User: My target is a DUF4254 domain-containing protein from Actinomycetes, and my design is a 72-residue minibinder.

Target sequence: MRPTPAETIAGVRAVLRDVIEPEVRSDFARARLREIRAVLAQIDWDDAALRVRHRTDLVVGLLADIDEWVGADGDRRDHFADLARRIRSLSDGPLETFAEVNARYTQAAEILAQASHDLGVWWRAHQGSESDDSCPELRLRIVAQLAK

Starting binder: SNGLPSQDDLLIEVNFFKQNVIQAKDRILYVKRKGDSDAKEKLKKLRGALRKFIKAYKFWKLVHKLFYGPLN

Structure prediction before any mutation:
Amino acid sequence: MRPTPAETIAGVRAVLRDVIEPEVRSDFARARLREIRAVLAQIDWDDAALRVRHRTDLVVGLLADIDEWVGADGDRRDHFADLARRIRSLSDGPLETFAEVNARYTQAAEILAQASHDLGVWWRAHQGSESDDSCPELRLRIVAQLAK
Amino acid sequence: SNGLPSQDDLLIEVNFFKQNVIQAKDRILYVKRKGDSDAKEKLKKLRGALRKFIKAYKFWKLVHKLFYGPLN
């Protein structure tokens, strides 16, 4: 399909820069136009929906890893009971539209944020008596995967 | 609605990447303190992750500024 979304936006950015911005007299309005152009330049328009789908899969996979880690020990199950319930309540319906993917992402990302915080709290309470590095390594995995 | 993206949704994105920055900094400290033989390779990857999260955090703050003004 030509032009692609990114090609179309590149053309819009060029028109804003070359045609519209020179005609704007206010320094404030020109600064706002530069902000608009900067926002448009930083979005990967051709891959936007694919990025959300891939990130959703990564986050859901991380939540499954956390649930498995929680389930392996009774003290973890007690401490993370609320988190585990939230992970297991995660919607699992079809992902046919962007809205469905994005809703799954939003829910999963919120749960992951809670999990990341709670893992830190749990480890600080246990590091003096803990010889197992599975918690800090799980926290490392979370950061590494979210950067992909 | 005024045709703008929801401010609450923008704040969720801003806060998500803010927390990712915090977690990446924390994990850098963990790898430094642990000092395993692969620490240099892990730190290279974590510093790359930190740069990506800072970029995303700044981006969503810019989007918020554009529609709703700067964050406090």

Where does the binder sit?

Expert: It lays two helices across a mostly helical site. Binder helix 1 meets the target around Pro136, Arg139 and Leu140, while helix 2 covers target Leu146 and Ala147 and the stretch from Arg32 to Ile43. All structures and binding effects here are computed from structure predictions, not measured.

User: Take that as the parent sequence, replacing it whenever a variant does better. What does K52E+L62F do?

Expert: Predicted binding is reduced. In binder helix 2, Lys52 hydrogen-bonds to the backbone of target Ala147, whereas Glu52 has no lasting partner. Phe62 keeps the leucine's contacts with target Glu35 and Val39 and adds Ala38, but binder Lys65 stops packing against Glu35. Either mutation could be responsible.

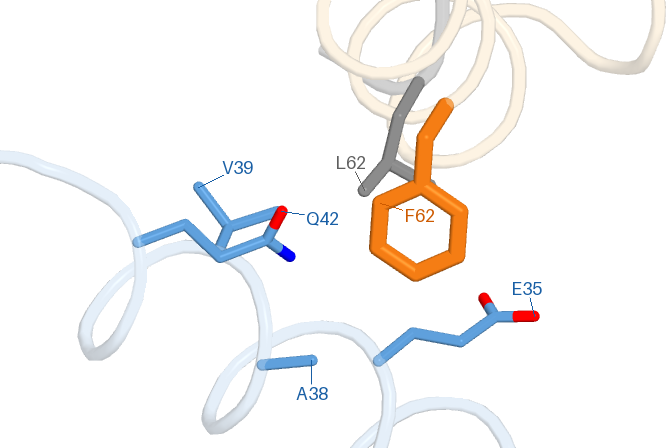
L62F, with the old side chain in gray, the new in orange, and target Glu35, Ala38, Val39 and Gln42 in blue. Dashes in these pictures mark polar contacts in a single prediction; a bond that most other predictions lack is treated as absent in the text.

User: What about Q23D, in helix 1?

Expert: It scores below the parent sequence. Binder Gln23 hydrogen-bonds to target Arg139, while the shorter aspartate bonds to target Ser116. Contacts appear earlier in the helix, but others with target Glu137, Leu140 and Val143 disappear, suggesting that glutamine's reach seats the helix better.

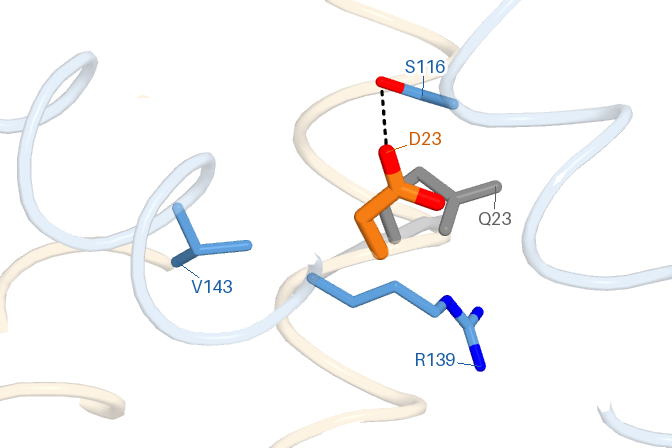
Q23D beside target Ser116, Arg139 and Val143.

User: And L66D, in helix 2?

Expert: It is predicted to be very harmful. Binder Leu66 rests against target Ile36, and its backbone hydrogen-bonds to target Arg32. The variant cannot be placed reliably, perhaps because a charged group is costly to bury against this hydrophobic surface.

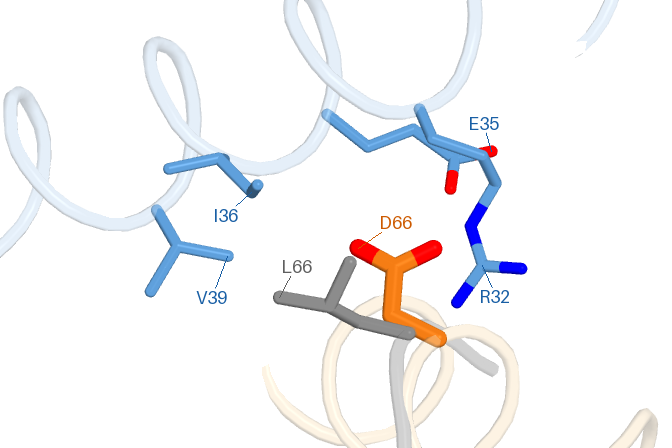
L66D laid onto the parent's pose, with target Arg32, Glu35, Ile36 and Val39.

User: How does F67E fare, one position along?

Expert: Predicted binding is sharply reduced, and the binder's placement becomes uncertain. Binder Phe67 only grazes target Arg32, so direct contacts do not explain the drop. The ring may instead support the binder's own structure.

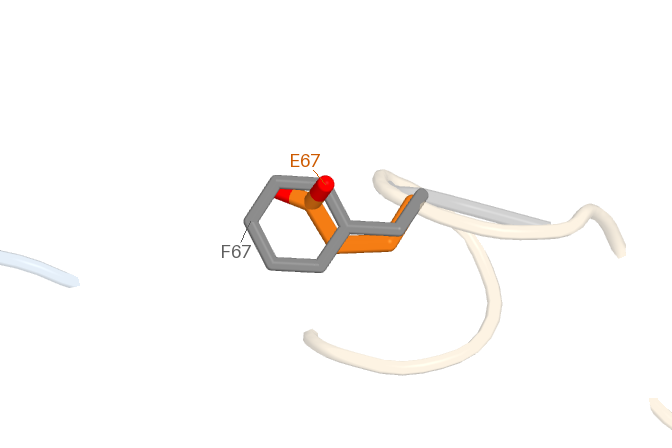
F67E laid onto the parent's pose, with no target residue near enough to draw.

User: What happens with F16W+Y30N, both in helix 1?

Expert: This variant scores far below the parent sequence. Binder Phe16 only brushes the target, and Trp16 settles against target Ala109, Glu110 and Ala113. Asn30, however, loses the tyrosine's packing against target Pro136 and its hydrogen bond to Glu137. Binder Gln23 and Asp26 also release target Arg139. These losses plausibly outweigh the new packing, though neither mutation is isolated.

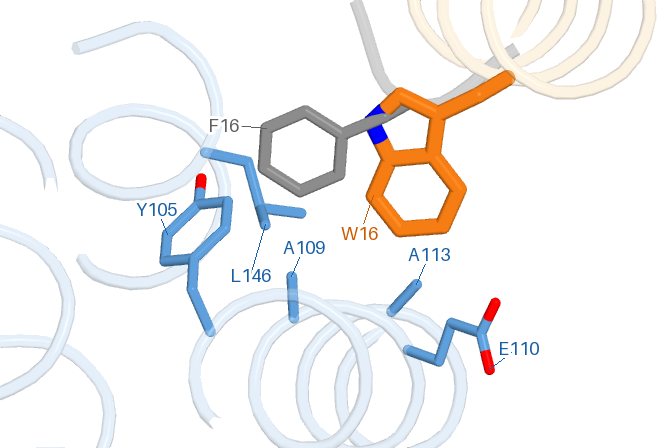
F16W among target Tyr105, Ala109, Glu110, Ala113 and Leu146.

User: And E13Y, earlier in that helix?

Expert: It is predicted to be very harmful. Binder Glu13 makes only glancing contact with target Tyr105, and the variant has no dependable bound arrangement. A bulky ring might fit poorly where the flexible acid sits, but the contacts leave the cause open.

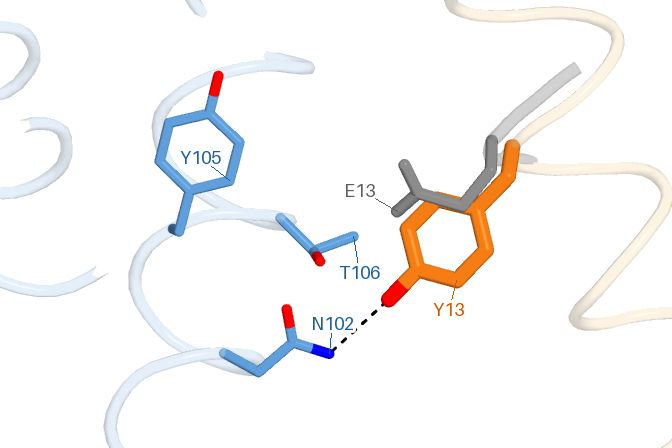
E13Y near target Asn102, Tyr105 and Thr106.

User: What does L66Y do?

Expert: Predicted binding is greatly reduced. Leucine's fit against target Ile36 gives way to a complex that cannot be modelled with confidence. Tyrosine is largely hydrophobic too, so its larger, rigid ring or its hydroxyl may be the difficulty.

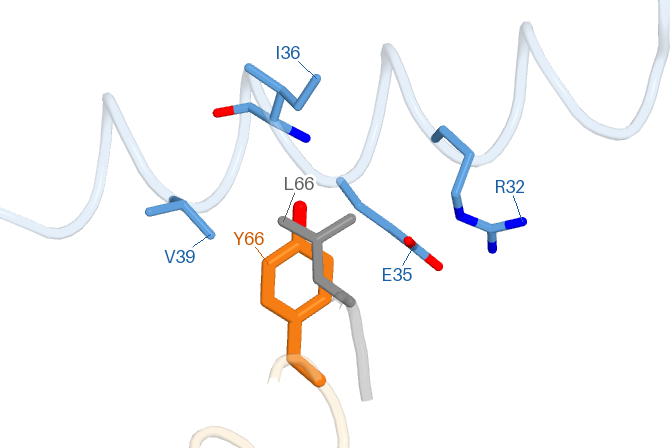
L66Y beside target Arg32, Glu35, Ile36 and Val39.

User: How about D26S+R27Y, in helix 1?

Expert: The pair scores far below the parent sequence. Binder Ser26 loses the aspartate's salt bridge to target Arg139. Tyr27 removes a positive charge near that arginine and keeps the hydrogen bond to target Pro136's backbone, but no longer packs against Arg139 or Val143. Binder Tyr30 also loses its bond to target Glu137. The missing salt bridge is a plausible cause, although the two mutations cannot be separated.

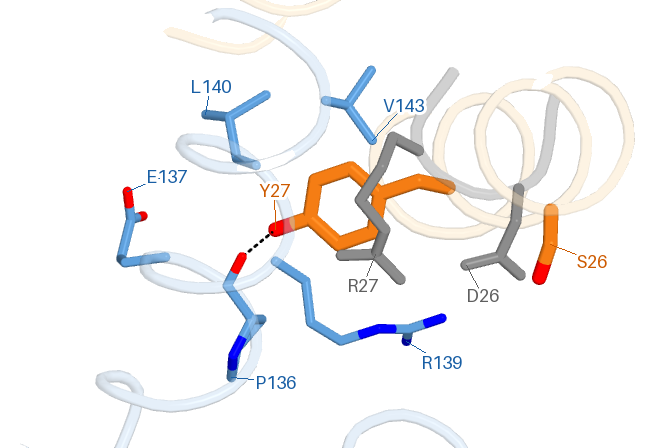
D26S+R27Y with target Pro136, Glu137, Arg139, Leu140 and Val143.

User: And Y30H+A49F, one in each helix?

Expert: Predicted binding is strongly reduced, with no trustworthy placement. In the parent sequence, Tyr30 engages target Pro136 and Glu137, while Ala49 just reaches target Val143 and Ala147. Histidine may lack tyrosine's reach, phenylalanine may crowd the interface, or both.

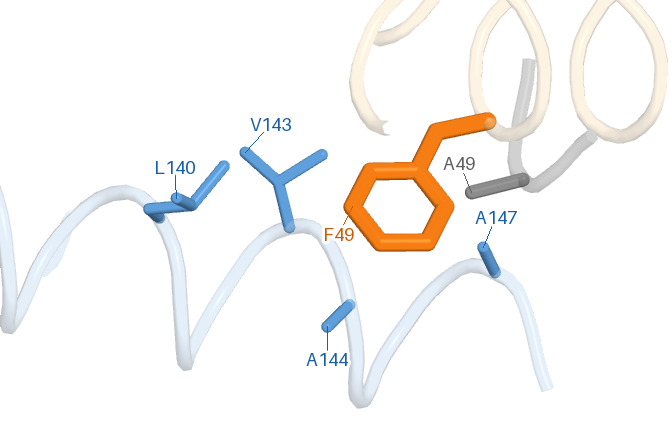
A49F facing target Leu140, Val143, Ala144 and Ala147.

User: What is the effect of K65N, in helix 2?

Expert: It is predicted to be harmful. Binder Lys65 lies along target Glu35 and forms a salt bridge with it, whereas Asn65 merely skims target Arg32. Losing both length and positive charge probably accounts for the decline.

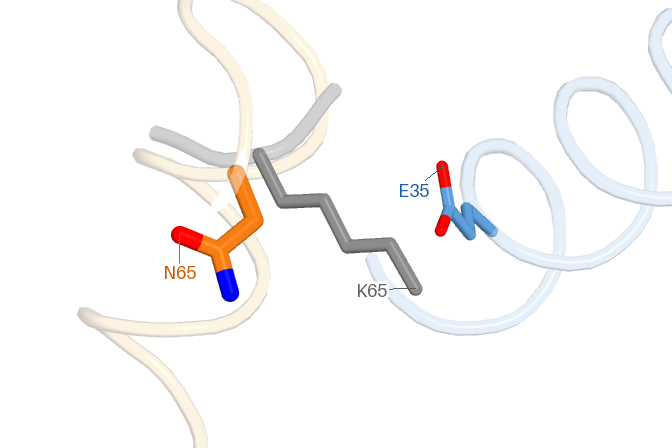
K65N beside target Glu35.

User: What about F17R, in helix 1?

Expert: Predicted binding is improved, and this variant becomes the parent sequence. Binder Phe17 has no persistent target contact, and Arg17 sits near the like-charged target Arg55, which does not explain a gain. The benefit may be indirect: binder Ile12 now meets target Thr106, and binder Glu13 packs against and hydrogen-bonds to target Tyr105, although some contacts around target Arg139 lapse.

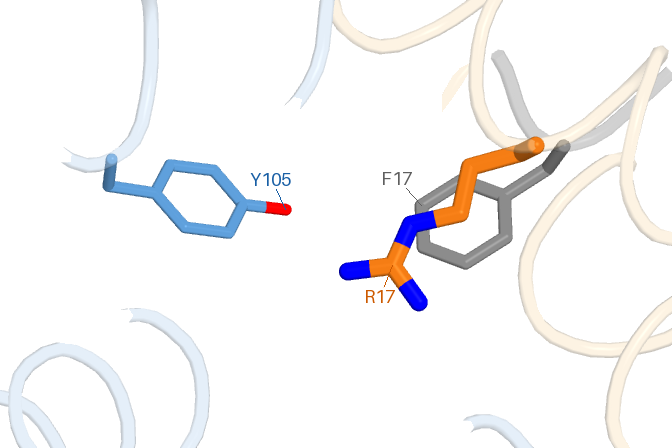
F17R near target Tyr105.

User: How does K42A+K65N fare, in helix 2?

Expert: It scores below the new parent sequence. Binder Ala42 gives up only a faint contact with target Glu137. Asn65 again loses the salt bridge to target Glu35, while its backbone bonds to target Arg32. The binder shifts, rearranging helix 1's contacts. The result is consistent with K65N alone, leaving the effect of K42A unclear.

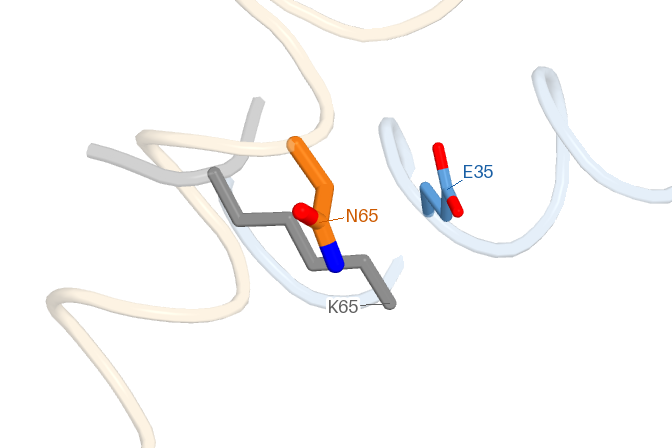
K65N, from the paired variant, with target Glu35.

User: And F59Y+L62W, in the same helix?

Expert: Predicted binding is essentially unchanged, so the parent sequence stays. Binder Phe59 touches target Val39, Gln42 and Ile43, while Tyr59 keeps only Gln42. Trp62 adds target Ala38 to the leucine's contacts, but binder Val63 leaves target Val39. The larger side chains seem to redistribute packing without a net gain.

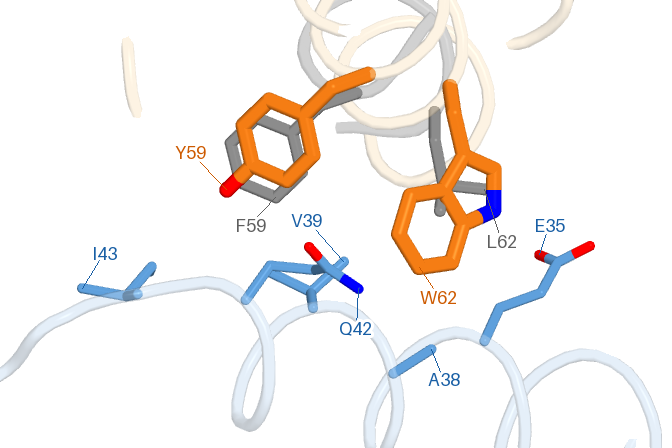
F59Y+L62W against target Glu35, Ala38, Val39, Gln42 and Ile43.

User: What does F16I+Q19Y do, in helix 1?

Expert: It is predicted to be harmless, but brings no gain and is not kept. In this parent sequence, Phe16 nestles against target Ala109, Leu112 and Leu146, contacts that Ile16 loses. Binder position 19 moves from target Ala113 to Ser116. Gains elsewhere, including a salt bridge from binder Lys42 to target Glu137, may offset the lost packing.

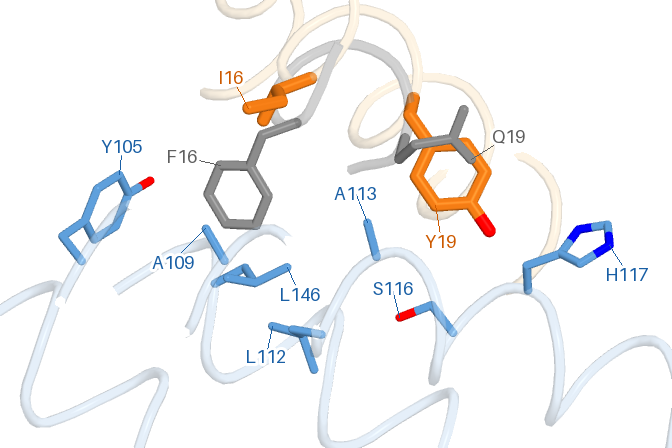
F16I+Q19Y with target Tyr105, Ala109, Leu112, Ala113, Ser116, His117 and Leu146.

User: How about D8K+L29E, also in helix 1?

Expert: This variant scores above the parent sequence, and both mutations are carried forward. Neither position has a stable target contact before or after. Elsewhere, binder Phe16 adds target Ala113, while binder Gln23 regains its bond to target Arg139 and switches from the side chain of target Ser116 to its backbone. Altered surface charge may stabilize or reposition the helix, but neither mutation can be credited alone.

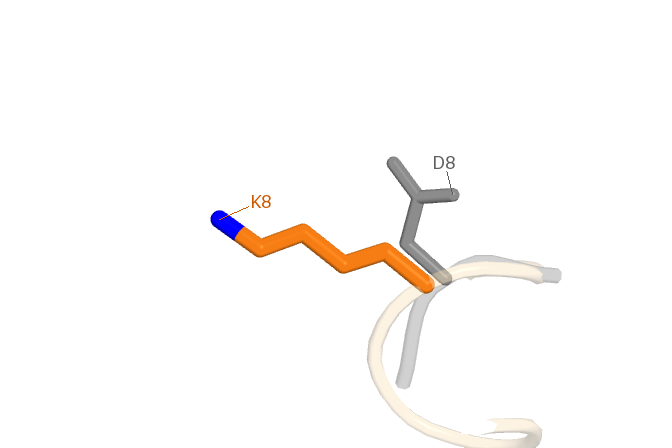
D8K, with no target residue close enough to show.

User: And R27V?

Expert: It is predicted to be helpful and joins the parent sequence. Binder Arg27 hydrogen-bonds to target Pro136's backbone but holds a positive charge beside target Arg139. Valine gives up that bond while still packing against Arg139 and Leu140, and binder Gln23 gains packing with target Arg139 and Val143. Relief of repulsion by a compact side chain is a likely reason. D26S+R27Y also removes the charge, but introduces a large ring and sacrifices a salt bridge.

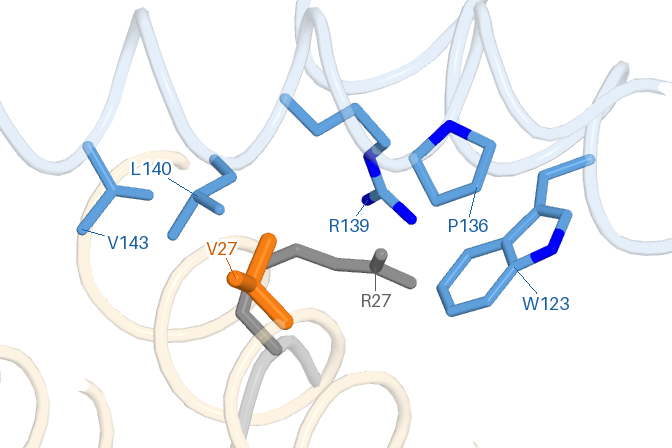
R27V among target Trp123, Pro136, Arg139, Leu140 and Val143.

User: What happens with R17W+L66N?

Expert: Predicted binding is about unchanged, and neither mutation is kept. Binder Arg17, which now hydrogen-bonds to target Tyr105, gives way to a tryptophan lying against target Arg55. Asn66 keeps the backbone bond to target Arg32 but loses packing with Ile36 and Val39. A neutral residue near leucine's size may be tolerated where aspartate and tyrosine are not, though Trp17 or the changed parent sequence could be compensating.

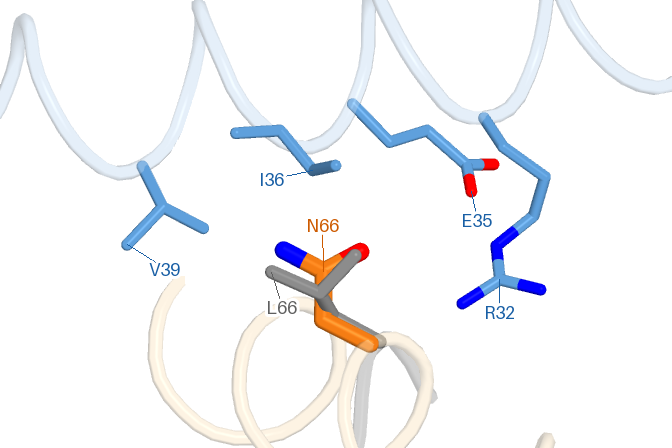
L66N beside target Arg32, Glu35, Ile36 and Val39.

User: And R17E?

Expert: It scores about level with the parent sequence, which stays. Binder Glu17 loses the hydrogen bond to target Tyr105 and scarcely reaches target Arg55. Since reversing the charge matters so little, the earlier gain from F17R probably does not depend on positive charge.

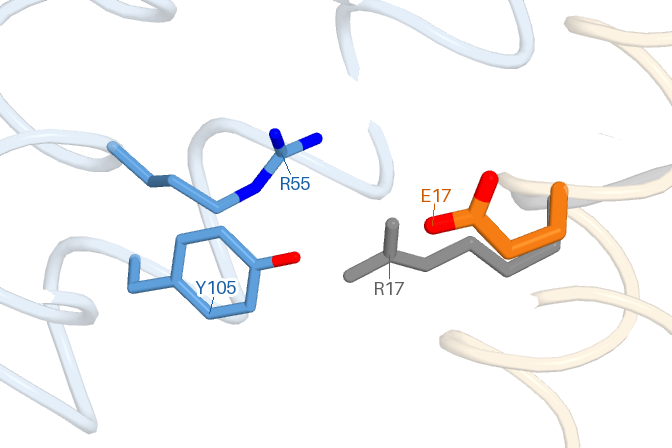
R17E near target Arg55 and Tyr105.

User: Which design is best overall?

Expert: The one carrying D8K+F17R+R27V+L29E, which scores far above the start and has a confidently predicted interface.

Final binder: SNGLPSQKDLLIEVNFRKQNVIQAKDVIEYVKRKGDSDAKEKLKKLRGALRKFIKAYKFWKLVHKLFYGPLN

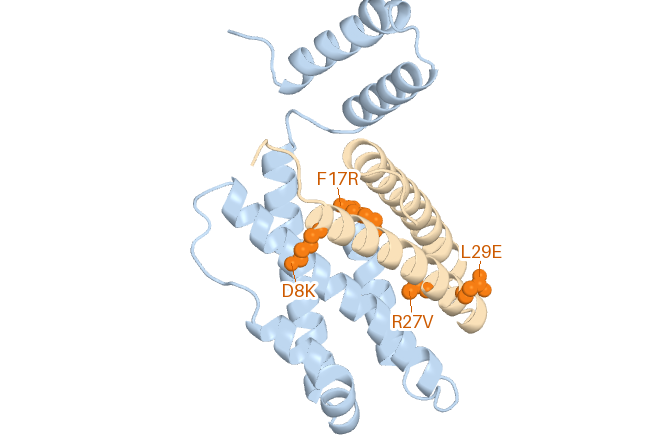
The final complex, with the target in pale blue, the binder in pale orange and the side chains of D8K+F17R+R27V+L29E as orange spheres.

User: What does this target want from a binder?

Expert: On helix 1, the predictions favor surrounding target Arg139 with a hydrogen-bonding Gln23, an acidic Asp26 and a compact, hydrophobic Val27. Binder Tyr30 covers target Pro136 and bonds to Glu137, while binder Lys34 pairs with target Asp133. Earlier in the helix, Glu13 meets target Tyr105, and Phe16 fills a hydrophobic patch, though it appears replaceable alongside Q19Y. Position 17 accepts either charge, and Lys8 with Glu29 is favored despite lacking direct contacts.

On helix 2, they favor hydrophobic side chains: Leu46 and Phe53 around target Val143, and Phe59, Leu62, Val63 and Leu66 around target Val39. Binder Lys65 supplies a salt bridge to target Glu35, and binder Lys52 reaches the backbone of target Ala147.

In the binder, the predictions argue against aspartate at 23 or 66, tyrosine at 13 or 66, glutamate at 67, asparagine at 65, phenylalanine at 17 and arginine at 27. Replacing Asp26, Tyr30 or Lys52, or enlarging Ala49, also looks risky, though that evidence comes only from paired mutations.